Scientist: How does a small helical protein cover a greasy surface while accommodating the charged groups around it? That is the problem posed by this site on a probable tellurium resistance protein from bacteria.

The target sequence is: MSFSGTFTNWLKNTQASLRDQVKKFQNRDFMDAVVAGCALVAAADGHIESSEKQKMASYINRSEELKVFDMNDVISRFNHFVSGFEFDHGVGKMEALKAIGKLKNNPEAARILIGVCCAIGAADGDFDEKEKIIVREICQTVNLNPADFQL

The starting minibinder, 69 residues long, is: NDEEEEAEEEFQRQAQEALERHMRVYEEFKREMEEGGPPTPSQKAAIKMRLAIILVSFILYLPAIAANQ

This is the structural model for those sequences.
């Protein structure tokens, strides 16, 4: 079974809960937490070259769904966290974990965040120990047990 | 009521179809990156960033997508 099929099924099964969480927050805290977690895991293994960033921007601009929402806020926050890691990994990581910690009192939102982080970690077929350490720290930050996610 | 229920079902169908289209494009992007052998660290990060943008878009903006329909 492909990773894509497994993730799609997970998202399908969590959509009702996801909509409730987005409605309840109606704020940047949920966006920041999810973006921060994604950035930590995506950037764990390396720096993305400018040519790959340009391909990503082209993809976004051609997508009707992504273009309609003006992803400037999401992209800006994503770049903010990634630039923080490049400037000073320890300080950047602490800032990302602080944003994530705002979900501490919402276990359902936190579980969605962990699920997304695991999906991103596994995306290249190799969820390595560096990424698992990061996701375990995310679990601890939001008061969830890493063992519940096979971490 | 029935009208809200039908609108919710149509939204969920449209969101699922869009997600599946984006996941197919993502899998093709990943396959193209891997054509030359195991991905480099930069390529691994790019694959993960592409997936992250898809996930963020569909997780954070589902209500906004429905509101713009």
């Amino acid at each position: 079974m492909s990773f894509s099929g497994t993730f799609t099924n997970w998202l399908k099964n969590t959509q009702a809960s996801l909509r409730d969480q987005v409605k309840k927050f109606q704020n940047r805290d949920f966006m920041d937490a999810v973006v921060a977690g994604c950035a930590l895991v995506a950037a764990a293994d390396g720096h993305i070259e400018s040519s790959e960033k340009q391909k990503m921007a082209s993809y976004i601009n051609r997508s009707e769904e992504l273009k309609v929402f003006d992803m400037n806020d999401v992209i800006s926050r994503f770049n903010h966290f990634v630039s923080g890691f490049e400037f000073d990994h320890g300080v950047g990581k602490m800032e990302a974990l602080k944003a994530i910690g705002k979900l501490k009192n919402n276990p359902e939102a936190a579980r969605i965040l962990i699920g997304v982080c695991c999906a991103i970690g596994a995306a290249d077929g190799d969820f390595d120990e560096k990424e698992k350490i990061i996701v375990r720290e995310i679990c601890q930050t939001v008061n969830l047990n890493p063992a519940d996610f096979q971490l | 009521n029935d009208e809200e229920e039908e609108a919710e079902e149509e939204f969920q169908r449209q969101a699922q179809e869009a997600l599946e289209r984006h996941m197919r494009v993502y899998e093709e992007f990943k396959r193209e990156m891997e054509e030359g052998g195991p991905p480099t660290p930069s390529q691994k990060a790019a694959i993960k960033m592409r997936l992250a943008i898809i996930l963020v878009s569909f997780i954070l903006y589902l209500p906004a997508i429905a509101a713009n329909q």

Colleague: Every structure and binding change here is a computational prediction, not an observation. Each variant is built on the best design so far, the reference, and compared with it. Changes are always in the binder.

Scientist: How would you categorise F11S+Y26I+M33R+F58V?

Colleague: Affinity-reducing, by prediction, so the start remains the reference. There, F11 rests against target R19, Y26 hydrogen-bonds to the backbone of target A123, M33 meets target E52, and F58 has no steady partner. The variant cannot be placed confidently, so contacts cannot tell us which change matters.

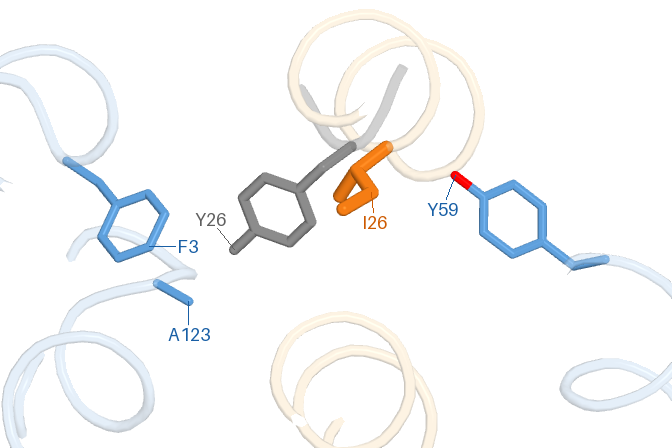
Y26I near target F3, Y59 and A123, with the old side chain gray, the new one orange and target residues blue. Here and below, any dashes link polar atoms that lie close in one sampled model; a bond that most other predictions lack is treated as absent in the text.

Scientist: Is E8D+F11Y+A52L+I65V an upgrade?

Colleague: No, a predicted sideways move, and it is not kept. The shorter D8 retains the salt bridge to target R19, while Y11 and V65 lose their partners. L52 still touches target C38 and F78, though no longer I120, which suggests some room for a larger residue.

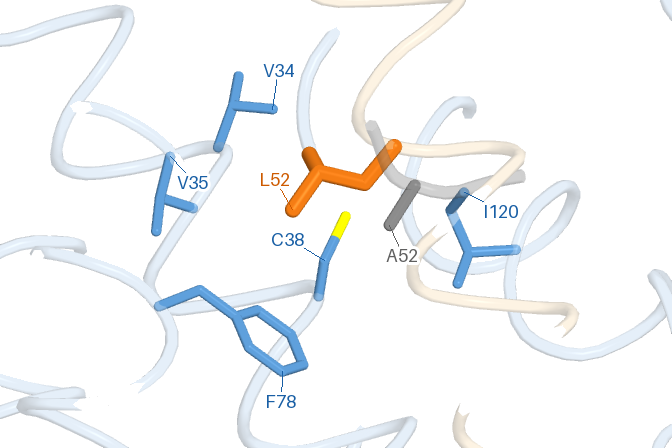
A52L beside target C38, F78 and I120.

Scientist: What does A45M+L51V+I59Y+Y61M do to affinity?

Colleague: It sharply reduces predicted affinity and is dropped. The original residues form a hydrophobic stripe along the second helix: A45 on target I48, L51 on target F3 and I120, I59 on target L18, F30 and V116, and Y61 on target F69, M71 and V74. Disturbing that stripe plausibly spoils the fit, but there is no reliable new structure to check.

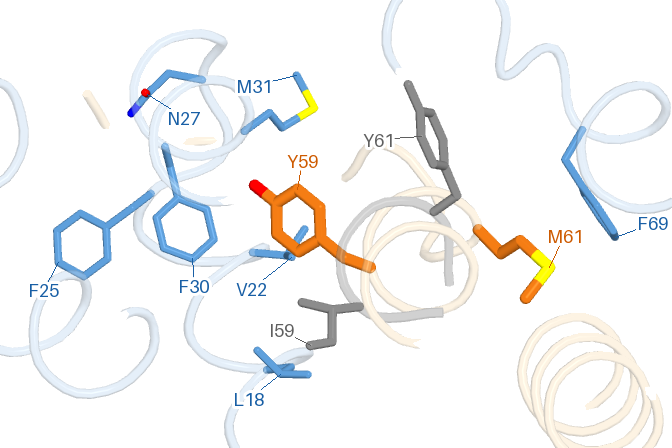
I59Y+Y61M with target L18, F30, M31 and F69.

Scientist: Is A46L+L51F+L60R likely to harm binding?

Colleague: No, it is expected to be neutral, and the reference stands. L46 adds contact with target M56, and F51 with target A119 and A123. Position 60 leaves target F30 and M31 for V22 on becoming arginine. Gains and losses may cancel.

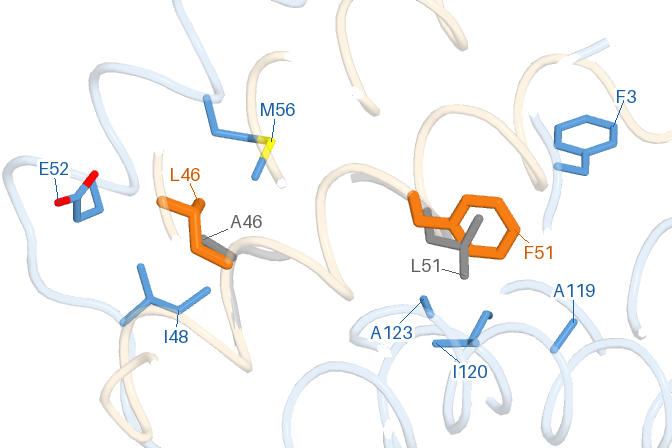
L51F+A46L among target E52, M56, A119, I120 and A123.

Scientist: Which category fits F29M+A52V?

Colleague: Computed to be affinity-reducing, so it is discarded. F29 only grazes target E52, whereas A52 nestles against target C38, F78 and I120. The variant's placement is uncertain. Since leucine appears tolerated at 52, valine's branching next to the backbone is a likelier problem than size, though F29M could also be responsible.

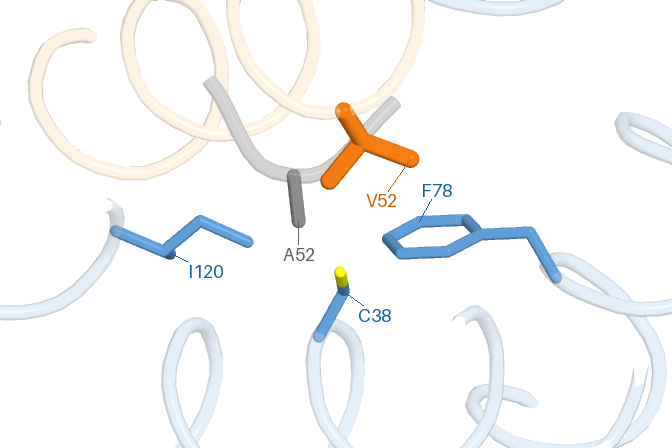
A52V with target C38, F78 and I120.

Scientist: Does L19F+F29S improve on the reference?

Colleague: No, modelled binding is level, and neither change stays. Position 19 swaps target L11 for S4 and F7, perhaps an even trade. Serine at 29 gives up only a marginal contact.

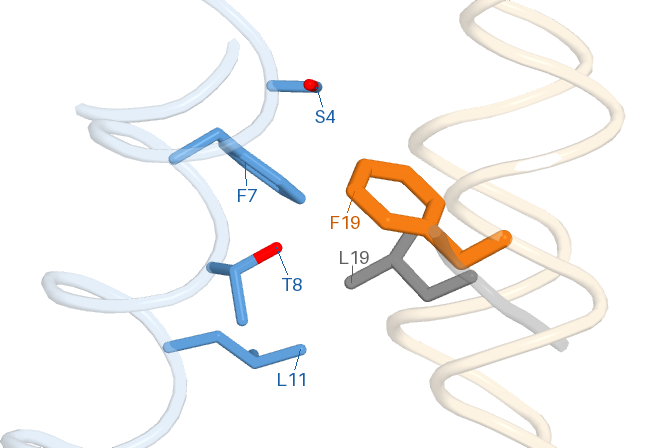
L19F near target S4, F7 and L11.

Scientist: What happens to affinity with M33A+A45Y+M49I?

Colleague: The prediction leaves it about where it is, so the reference holds. A33 loses target E52, but the larger Y45 reaches it, along with target A42. I49 keeps methionine's hydrophobic contacts with target M56 and F78. Elsewhere, binder H22 loses hydrogen bonds to target Y59 and E65.

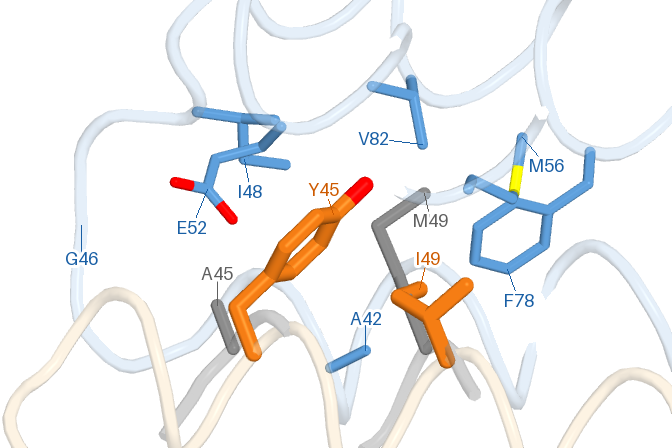
A45Y+M49I among target A42, I48, E52, M56 and F78.

Scientist: Is F11P+I65R likely to be harmful?

Colleague: No, probably neutral by prediction, and it is not adopted. R65 still lies against target F69, presumably through its aliphatic stem. Proline suits helices poorly, and both position 11 and binder E8 lose target R19, suggesting that those contacts contribute little in this reference.

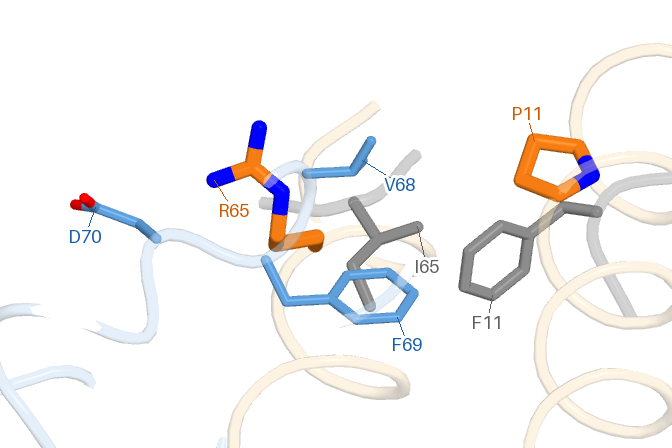
I65R+F11P with target V68, F69 and D70, the old binder laid onto the new pose.

Scientist: How would you classify F11V+L60R?

Colleague: Affinity-neutral in the model, leaving the reference unchanged. V11 loses target R19, and R60 again trades target F30 and M31 for V22. Arginine's flexibility may let its charge escape that hydrophobic patch.

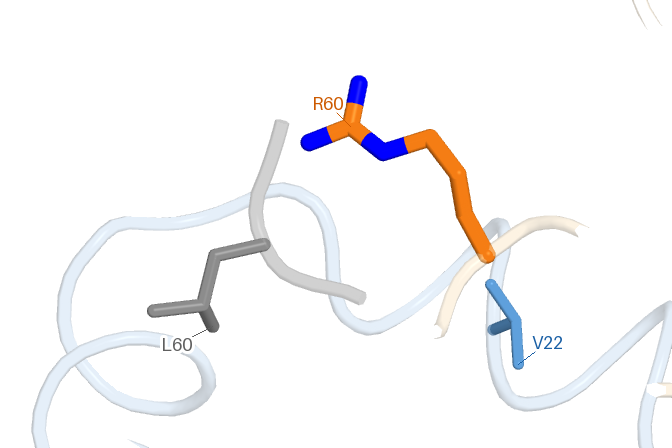
L60R near target V22, the old binder laid onto the new pose.

Scientist: Is V25A+R50F an upgrade?

Colleague: Yes, a large predicted upgrade, and it becomes the reference. R50 leans on target Y59 without forming a salt bridge, whereas F50 engages target M56, Y59 and I60. An aromatic ring plausibly suits this nonpolar patch better than a charge. The smaller A25 shifts from target Y59 to L66 and may make room, but neither change is tested alone.

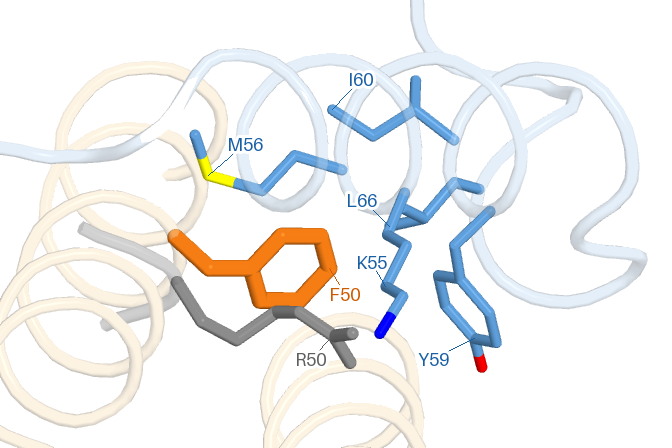
R50F among target M56, Y59, I60 and L66.

Scientist: What does Q12L+R21K+I54L do to affinity?

Colleague: It raises computed affinity, and all three carry forward. Position 12 brushes target L18 instead of Q15, and L54 stays on target L66. K21 still touches target E65 and F69 but loses arginine's salt bridge and backbone hydrogen bonds. Binder E8 exchanges its salt bridge to target R19 for a hydrogen bond to target S17. These contacts do not clearly explain the gain.

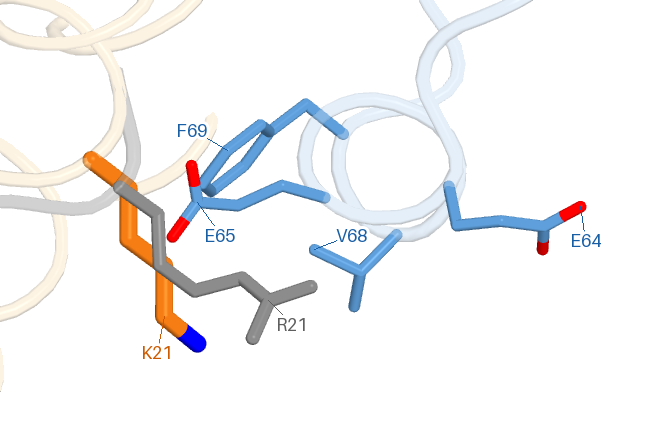
R21K beside target E64, E65 and F69.

Scientist: Would A45G+A52T+L60Y+L62F hurt binding?

Colleague: Yes, it is predicted to, so it is set aside. G45 barely reaches target I48, and F62 loses leucine's contacts with target F7, V22 and F25. Y60 keeps target M31 and adds a backbone hydrogen bond with target Q26. T52 brings a polar, branched side chain against target C38 and F78. Either that or the lost packing could be costly.

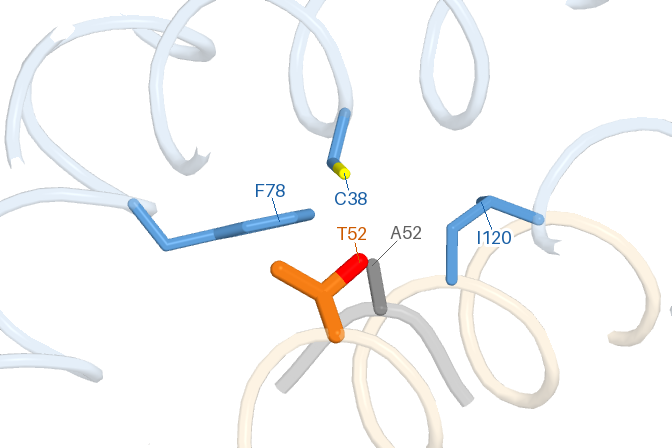
A52T beside target C38, F78 and I120.

Scientist: Where does R24N+F29I+A45K+A52V fall?

Colleague: It is modelled as affinity-reducing and is not kept. N24 loses the salt bridge to target E65. F29 covers target K55, M56 and Y59 in this reference, but I29 retains only Y59. K45 moves from target I48 to G46. V52 keeps alanine's partners, so branching remains just one suspect.

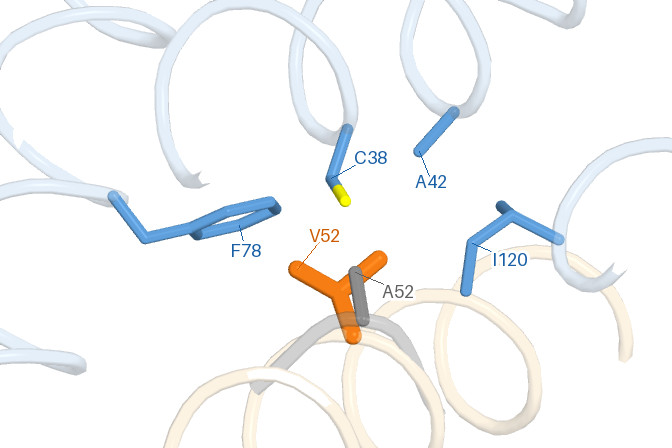
A52V among target C38, A42, F78 and I120.

Scientist: Is E8Y+A45W+K48W+I53F a step up?

Colleague: No, a large predicted downgrade, so the reference stays. K48 forms salt bridges with target D45, D124 and E131, which tryptophan cannot replace. E8 hydrogen-bonds around target S17, A45 touches target I48, and I53 touches target F78. Lost charge pairing and added bulk are plausible causes, but the variant has no dependable pose.

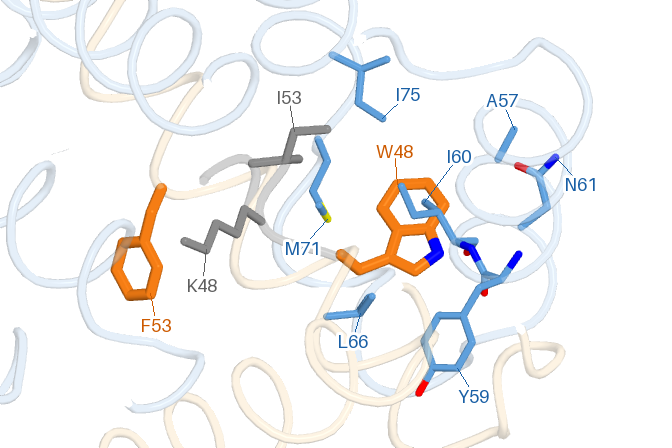
K48W+I53F with target Y59, I60, M71 and I75, the variant laid onto the earlier design's pose.

Scientist: How does K21R+M33Q+A52G+L60F affect affinity?

Colleague: It raises predicted affinity, making this the reference. R21 regains the salt bridge to target E65. Where leucine meets target M31 and V74, F60 meets target F25, F30 and M31, plausibly favorable aromatic packing. Q33 only skims target E52 and K55, and G52 hardly touches alanine's former partners. The credit belongs to the set.

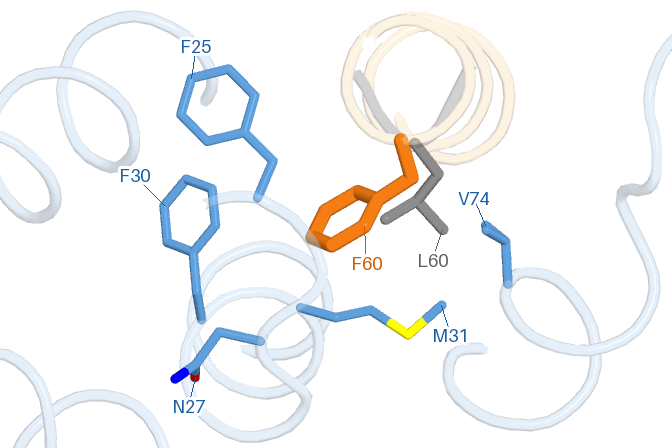
L60F among target F25, F30, M31 and V74.

Scientist: Is L12H+P63H likely to be harmful?

Colleague: Yes, expected binding is weaker, and both are dropped. H12 still meets target L18. H63 keeps target F25 and Q26, adds target V22 and F30, and hydrogen-bonds to the target backbone. Burying polar rings may cost more than those contacts repay, and binder S42 also loses its hydrogen bond to target H47.

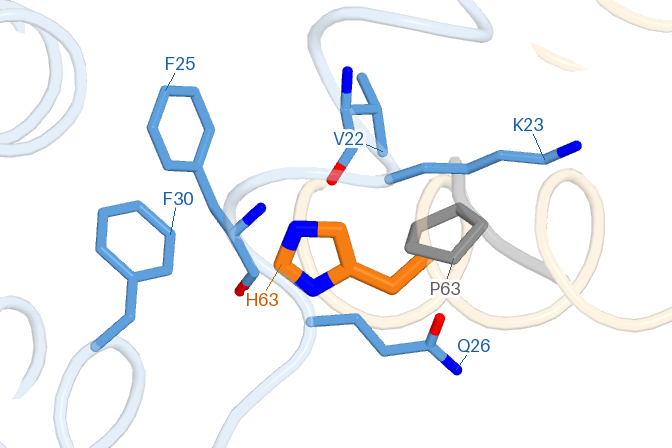
P63H near target V22, F25, Q26 and F30.

Scientist: Which design is best overall?

Colleague: The one carrying Q12L+V25A+M33Q+R50F+A52G+I54L+L60F, with position 21 back at arginine. It is predicted to bind far better than the start, with a confidently modelled interface.

Its sequence is: NDEEEEAEEEFLRQAQEALERHMRAYEEFKREQEEGGPPTPSQKAAIKMFLGILLVSFIFYLPAIAANQ

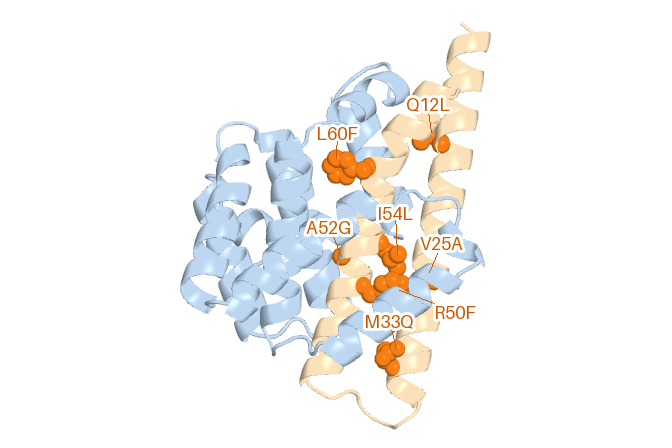
The whole final complex, target pale blue and binder pale orange, with side chains that differ from the start as orange spheres.

Scientist: So what does this target want from a binder?

Colleague: The predictions favor a hydrophobic second helix, with phenylalanine at 50 against target M56, Y59, I60 and L66, alongside a small residue at 25 on the first helix. They also favor phenylalanine at 60 by target F25 and F30, and nonaromatic hydrophobic residues at 49, 53, 54, 59 and 62. Around that core, they favor positive charges facing acids: binder K48 at target D124 and E131, and binder R21 and R24 at target E65.

Binder position 52 does best with glycine and tolerates leucine, while every variant with valine or threonine there ranks lower. The predictions also discourage bulky aromatics introduced together at 8, 45, 48 and 53, and paired histidines at 12 and 63. Because the changes come in groups, each single-position preference remains an inference.